Editing a minibinder against a Thioalkalivibrio YecA family protein

An isoleucine on a loop stands out at this site, a greasy side chain on a surface rich in glutamate and aspartate. The target is a YecA family protein from Thioalkalivibrio, possibly just one domain of it, and the binder is a helical miniprotein of 72 residues. Nobody has measured binding here; every structure and outcome is a computer prediction.

Target sequence: MTNPTAGLSDDELDELDAFFMSHAVPEAAMDLAMLDGYLTAIALNPELIPPSVWLPWVWDMDAGNDDPAFNDRAQAEWILGLVMRHYNHVLTMVSAGFPEPIFGQPIAAQGGSFTIVEEWAEGFVFGMSTFADPWWTQLQEQAPDLLAPILLHGTDEGLETLEEFTEETEALLRDAPDQIVESVQQLQDYFAPFQKQLAEQRTKSVRRAGPKIGRNDPCPCGSGKKYKKCCGATPDPA

Starting binder: MPSNSEITKRNMQRIKKRLRRYKDNTERFRIILKRFKKLNPDYFEELIRELFPDDPDLADEYLDDDFFERDR

In silico complex, binder last:
């Protein structure tokens, strides 16, 4: 029996990765590492960004307009289900302080073995930039250093800084996975009180505005999925 | 287990997708290629030929030994 908040299996991750690399997705679609970085930035954001808002960008980073060419409805439901299960896992793990970034694998490294973090970091920066106001904007004013490892690997400026292979830049490349995990943990610590405050305000507003949303009801974000399989996919209330 | 040839092919497809995303960002495109050449010299010509299958003159330009040394 599959736990709804459990991560994807290795086979399921391979299947999702193969779909992103296939001819079914638009040219501007994310890859799996970019998706994970993107979803991490969304998970950290104290503003609730529903899947109907963030999902179009997964398939089309240029404009959020183009969709995959699914073979049929069953494939669409399956692939979207994999994306949503991964999203819920990222939410759970980031909130608990145990991020598990999905990074790239090198072809071969002649100067040493490096985990490839750039696609993840680029996806994170895209998610942060796309949904910047007010919380990512506030963080960049108040505590910009918390982003330093992610910006080093996910921006043009960082890429330029790392262009020359020196002992210093090779150490930064080698340390990048650990530094990114630490950065995400620190970002979660920064955002946690705001996340809690906003979640409590949403609970109060729902009670005052009308009936509770049942777990099997259509999700209010407009995805067309049941609440428990979309915005309510994390366990109620933990 | 996928073979080394299959792993290499998957990773070549990933780097090609990333590079095509930046076709209009010349500096990022150049730096990614420079890093790839440094880390994966045996696969660099294959990557360049696959990126520019219809433009062999442009591919030959990237394969010039001093191409990345001309950028400042």

Edits are always to the binder. Each trial is made on, and compared with, the best design so far, called the reference.

1. N40F changes a binder loop residue that rests against the target's I107. Is it good or bad for predicted binding? Bad. The phenylalanine touches the target's I107 and I116, but binder residues F36 and Y43 lose I107, and N11 loses its hydrogen bond to the target's P106 backbone. The larger ring may disturb its neighbours' fit.

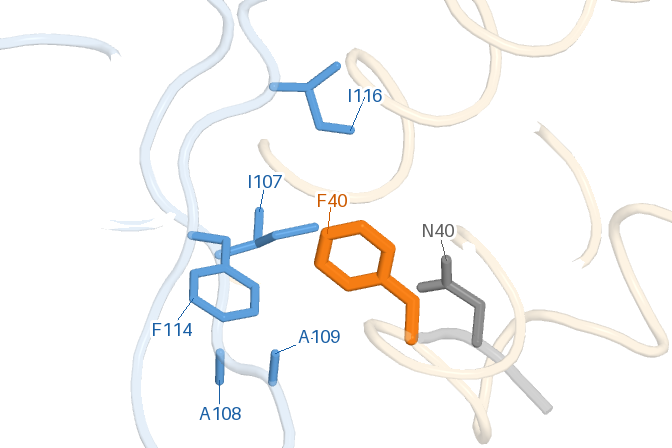
N40F near target I107 and I116, with the old side chain gray, the new one orange and target residues blue. Each close-up shows one of several predicted models, with close polar atoms joined by dashes; a bond that most other predictions lack is treated as absent in the text.

2. R14F+E27K+R35Q+F36I alters both contacting helices. R14 pairs with the target's D17 and lies against its M21, E27 sits near target E160 and E163, R35 pairs with target E118, and F36 touches target I107. Does predicted affinity rise or fall? It falls steeply. F14 shifts to target A33, G104 and E119, and K27 pairs with target E160, while Q35 and I36 contribute little contact. The lost pairings and ring contact may together outweigh the gains.

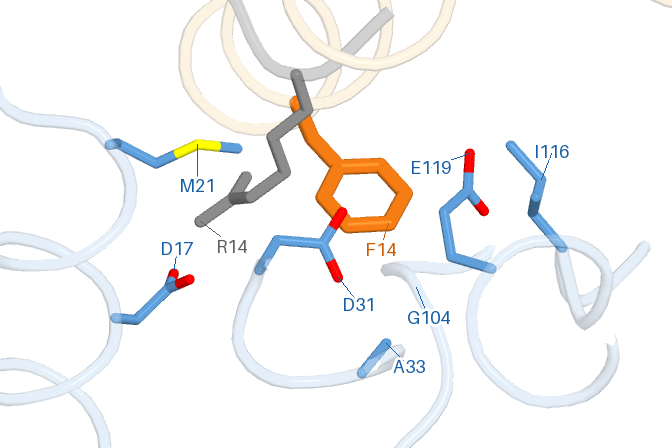
R14F with target D17, M21, A33, G104 and E119.

3. Y22F+R28L+K34R+R35Q edits residues facing the target's acids: Y22 hydrogen-bonds to E122, R28 pairs with E122 and D156, K34 with E163, and R35 with E118. Would you expect the hold to loosen? Yes, it is predicted to loosen greatly, and the binder finds no reliable placement. Removing a hydroxyl and two positive charges plausibly leaves those acids short of partners, though no single edit can be blamed.

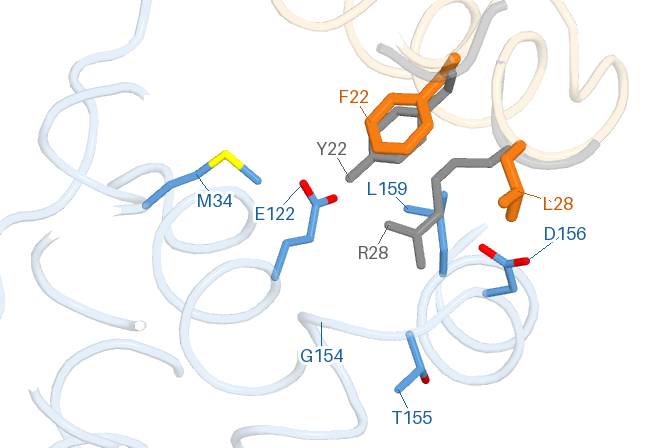
R28L and Y22F, laid onto the earlier design's pose, near target E122, D156 and L159.

4. I7K+R21I+R70M changes two residues without lasting target contact, plus R21 in helix 1, which hydrogen-bonds to the target's A29 backbone and lies against its M34 and M61. What verdict would you give? Very unfavourable; predicted binding drops sharply. The complex is too uncertain for its contacts to reveal which edit is responsible.

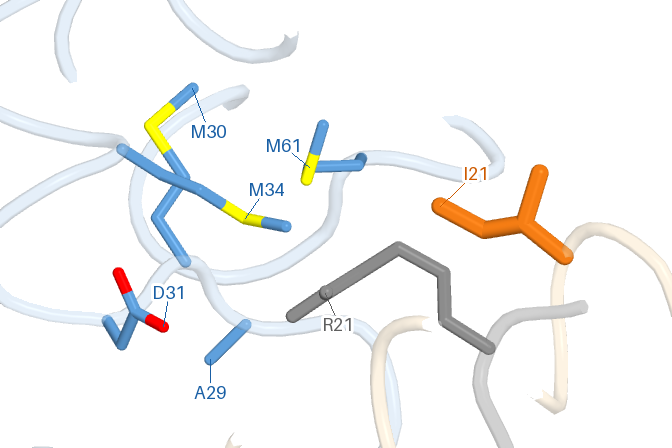
R21I beside target A29, M34 and M61.

5. I7K+T26S+R35L changes two residues with no stable target partner, and R35 in helix 2, which pairs with the target's E118. Can it be regarded as beneficial? No, it is predicted to be highly detrimental. L35 meets target L162 in place of the salt bridge, K7 only grazes target Q105, and S26 stays clear. These modest changes do not readily explain so large a drop.

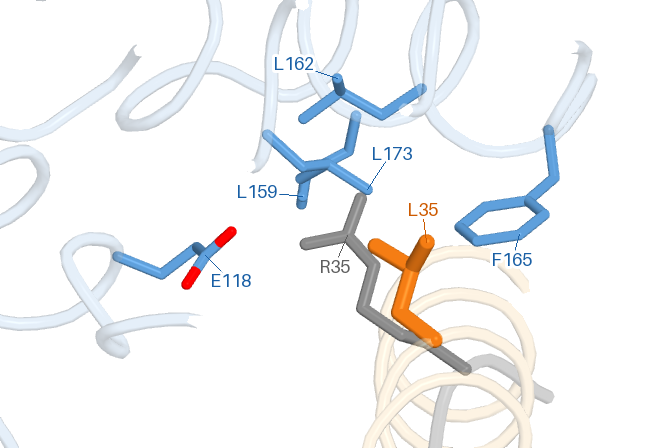
R35L among target E118, L159 and L162.

6. T8W+R21I+K38L makes three positions more hydrophobic. T8 grazes the target's I107, R21 contacts its A29 backbone, M34 and M61, and K38 rests on its F165. Could this boost binding? Yes, predicted binding improves, and this becomes the reference. W8 lies against target I107, I21 against A28, M34 and M61, and L38 against E163 and F165. Covering greasy target surface probably helps, although the credit cannot be divided. R21I also appeared in trial 4, so its companions evidently matter.

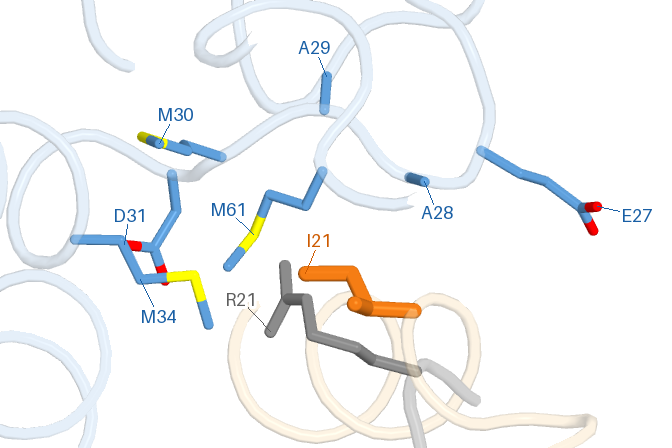
R21I with target A28, M34 and M61.

7. N11H changes a helix 1 residue that now only brushes the target's Q105, I107 and I116. Good or bad for predicted binding? Good, and it is carried forward. Histidine settles against target I116. Binder W8 also gains contact with target A109 and a hydrogen bond to the A108 backbone, while binder R28 pairs with target E122. The flat ring probably fills this space better than asparagine does.

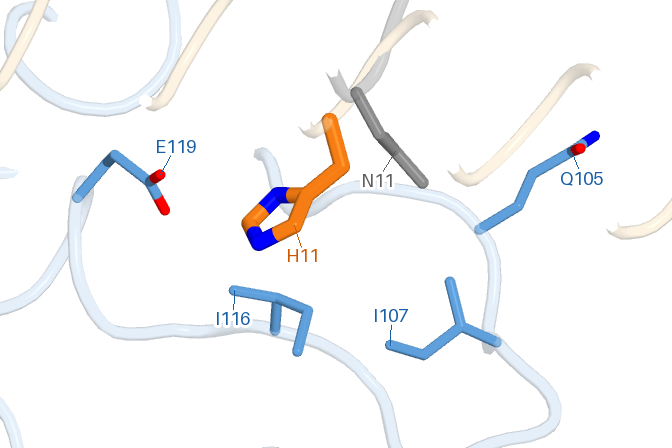
N11H near target Q105, I107 and I116.

8. K17Y+R18N+K23G+E27K runs from helix 1 into helix 2. K17 hydrogen-bonds to the target's F20 and A29 backbone, R18 pairs with target E118 and E122, K23 pairs with the target's E27, and the binder's own E27 lies near target D156 and E160. Can you tell whether affinity is gained or lost? Much is lost in the prediction, and no dependable binding arrangement emerges. Stripping three basic side chains from their partners is a likely cause.

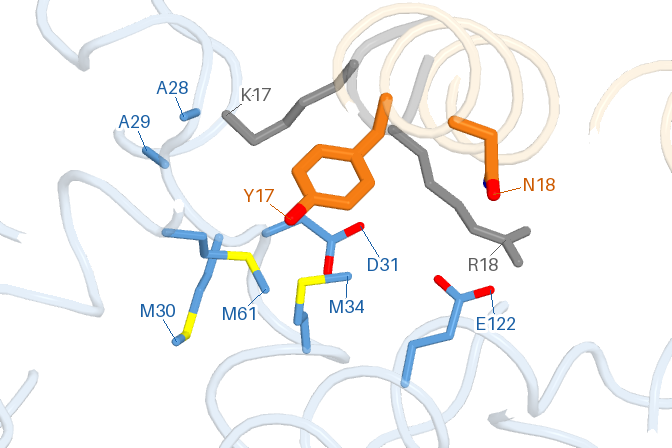
K17Y and R18N near target A29, D31, M34 and E122.

9. I7R+W8I+I31L+R35M works on both helices. I7 and W8 touch the target's I107, with W8 also reaching A108 and A109. I31 lies on target D156, L159 and E160, and R35 pairs with target E118 while contacting L159 and L162. Would you expect a looser hold? No, the modelled hold tightens, making this the reference. R7 meets target Q105 and hydrogen-bonds to the P106 backbone, I8 keeps I107, L31 keeps its predecessor's partners, and M35 lies against L162 and E163, with a backbone hydrogen bond to the latter. Binder N4 and R10 newly engage target A108 and Q105. A better fit along that loop may contribute, but no edit is isolated.

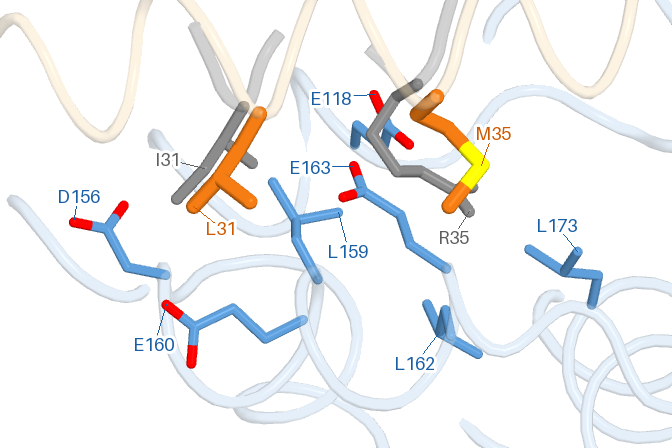
R35M and I31L among target E118, L159, L162 and E163.

10. R7D+I8V+N25D+L31I edits R7 and I8, which contact the target's Q105 to I107 stretch, N25, a loop residue grazing target D156, and L31, which covers target D156, L159 and E160. What is your verdict? Strongly unfavourable; computed binding goes down. V8 and I31 keep the same partners, but D7 hardly reaches the target loop, binder R10 loses target Q105, and D25 sits near target D156. Lost loop contacts and repulsion between acids are the likelier causes.

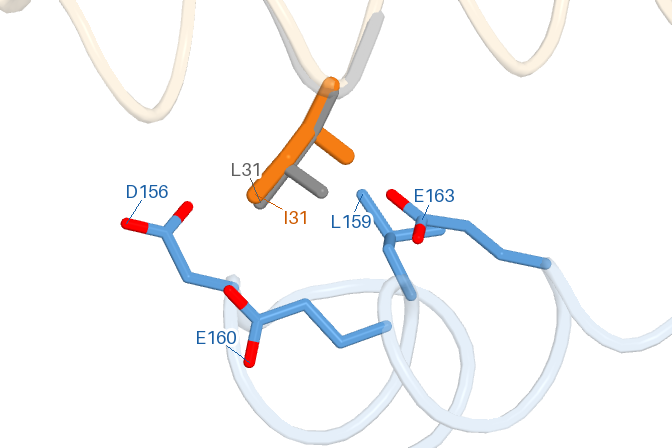
L31I against target D156, L159 and E160.

11. L38K+N40F+R70M changes L38, which touches the target's E163, N40, which grazes its I107, and R70, away from the interface. Does it benefit engagement? No, it is predicted to be inconsequential, and the reference stays. K38 keeps target E163 and F40 gains target I107 and A109, but binder R10 and R14 lose their bonds to target Q105 and D17. Gains and losses may cancel.

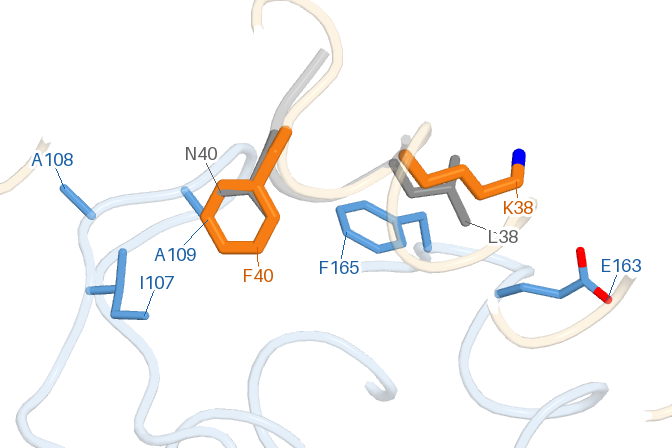
L38K and N40F near target I107, A109 and E163.

12. R18Q changes a helix 1 arginine that touches the target's M34 and forms salt bridges with its E118, E119 and E122. Could it strengthen binding? No, predicted binding is greatly reduced. Glutamine still touches target E119 and hydrogen-bonds to E122, but the salt bridges and the M34 contact are gone. This lone edit suggests that the glutamate cluster needs a long, positively charged partner, for which a neutral hydrogen bond is a poor substitute.

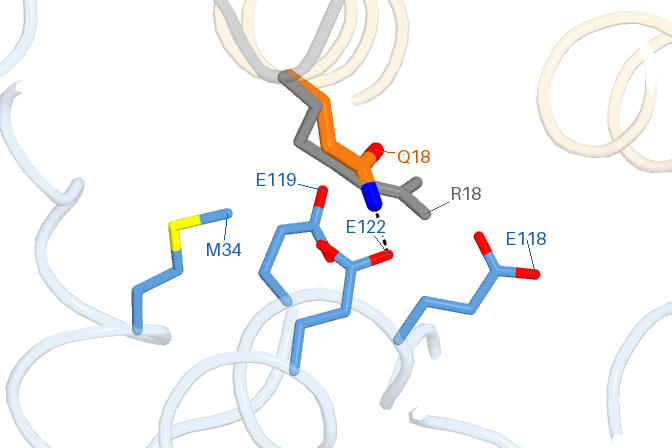
R18Q facing target M34, E118, E119 and E122.

13. R7F+Q13H+N25I+E27R alters R7, which contacts the target's Q105 and P106, Q13 and N25, which skim target M21 and D156 respectively, and E27, near target D156 and E160. Good or bad for predicted binding? Very bad, with no trustworthy placement of the binder. Phenylalanine cannot make arginine's side-chain hydrogen bonds, which may matter, but the cause remains unresolved.

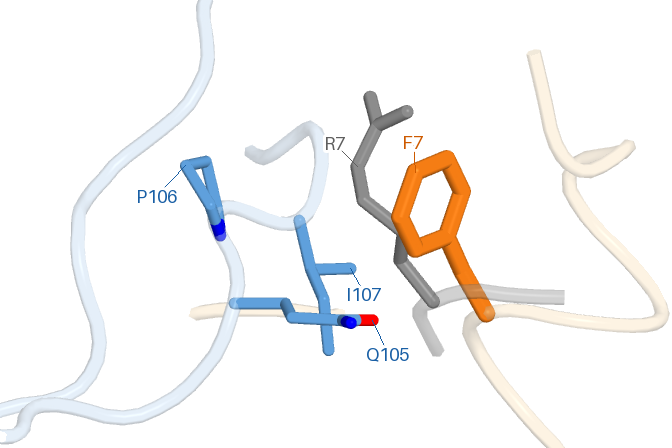
R7F beside target Q105, P106 and I107.

14. R70M changes a helix 5 residue that has no lasting contact with the target. Would you say affinity is gained or lost? Neither, by prediction, so the reference stands. Methionine also stays clear of the target. At target E163, a salt bridge from binder K34 appears and the hydrogen bond from binder M35 disappears. That so remote an edit brings this exchange suggests those contacts fluctuate easily.

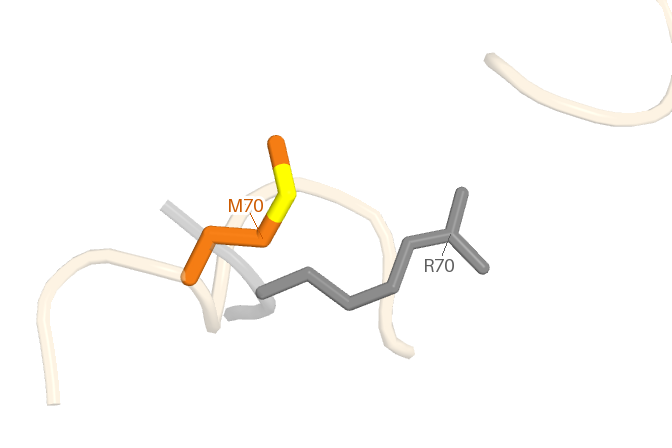
R70M, with no target residue near enough to draw.

15. R28P+I32Y+L39K falls entirely in helix 2. R28 pairs with the target's D156, I32 brushes its E122, and L39 lies against its F114 and F165. Would you expect the hold to slacken? Yes, drastically in the prediction, which cannot place the binder with any certainty. Proline removes a charge and can distort a helix, while lysine puts a charge against aromatic rings. Either could contribute, as could the bulkier tyrosine.

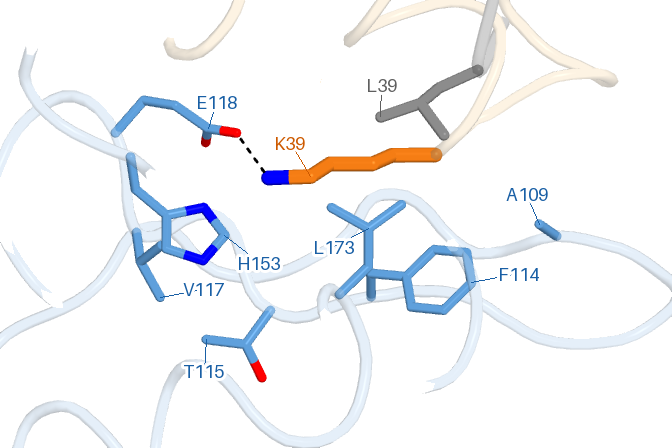
L39K near target F114, V117 and L173.

16. R18Y+K34D+P41G changes R18, partner of the target's E118, E119 and E122, K34, which rests on target E163, and P41, which makes no regular contact. How would you judge it? Very unfavourable; predicted binding falls and the binder's position becomes uncertain. Losing R18's charge probably hurts, as in trial 12, and an aspartate beside target E163 could add repulsion.

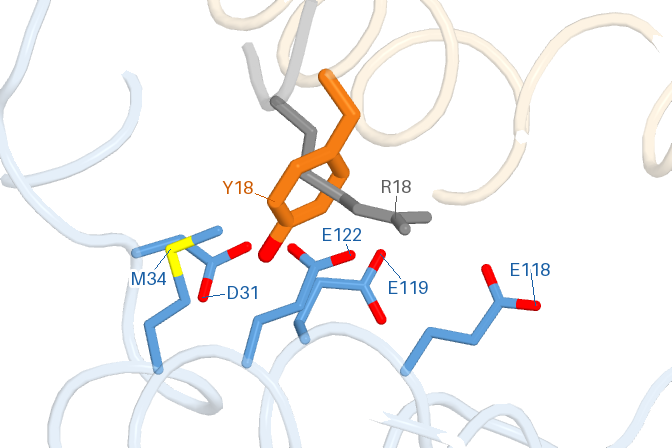
R18Y, laid onto the earlier design's pose, near target E118, E119 and E122.

17. E27K reverses the charge of a binder glutamate in helix 2, close to the target's D156 and E160. Can it be counted as beneficial? No, predicted binding is about level, and the edit is not kept. Lysine touches target D156 and pairs with E160, so the contacts alone would suggest a gain. Water may screen these charges enough that the pairing adds little.

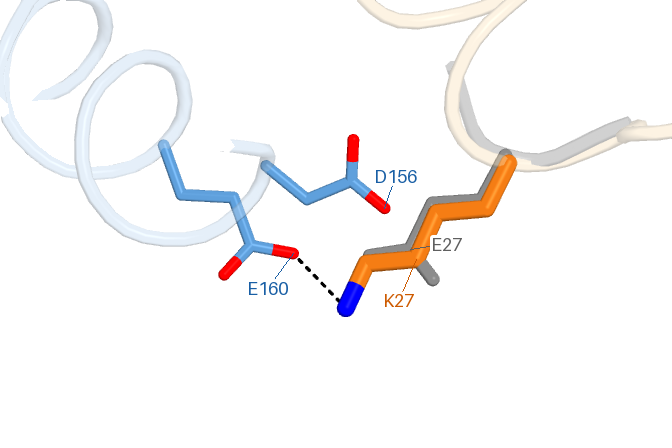
E27K beside target D156 and E160.

The best design comes from trial 9 and differs from the start by I7R+T8I+N11H+R21I+I31L+R35M+K38L. It is predicted to bind far better than the starting design, with a confidently modelled interface.

Final binder: MPSNSERIKRHMQRIKKRLRIYKDNTERFRLILKMFKLLNPDYFEELIRELFPDDPDLADEYLDDDFFERDR

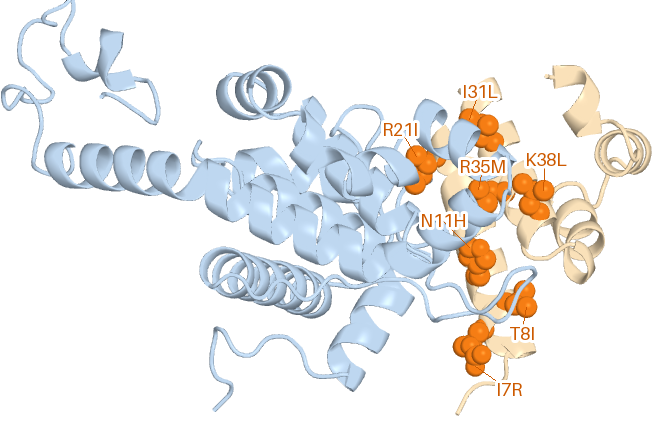
The final complex, with the target pale blue, the binder pale orange and side chains that differ from the start as orange spheres.

The predictions favor a binder that supplies positive charge to the target's central acids and hydrophobic cover around them. The clearest single-edit evidence supports arginine at binder position 18, facing target E118, E119 and E122, and histidine at 11, against target I116. The best design also retains R14 by target D17, K17 at the target's F20 and A29 backbone, Y22 at target E122 and R28 at target D156, though none is tested alone.

Support for the other positions comes from grouped edits. The predictions favor arginine at 7 along target Q105 and P106, and hydrophobic side chains at 8 for target I107, at 21 for M34 and M61, at 31 for L159, at 35 for L162 and at 39 for F114 and F165. They argue against neutralizing position 18 and, less directly, against adding acids at 7, 25 or 34, proline at 28 or lysine at 39. Phenylalanine at 40 and lysine at 27 each add contacts yet bring no predicted gain.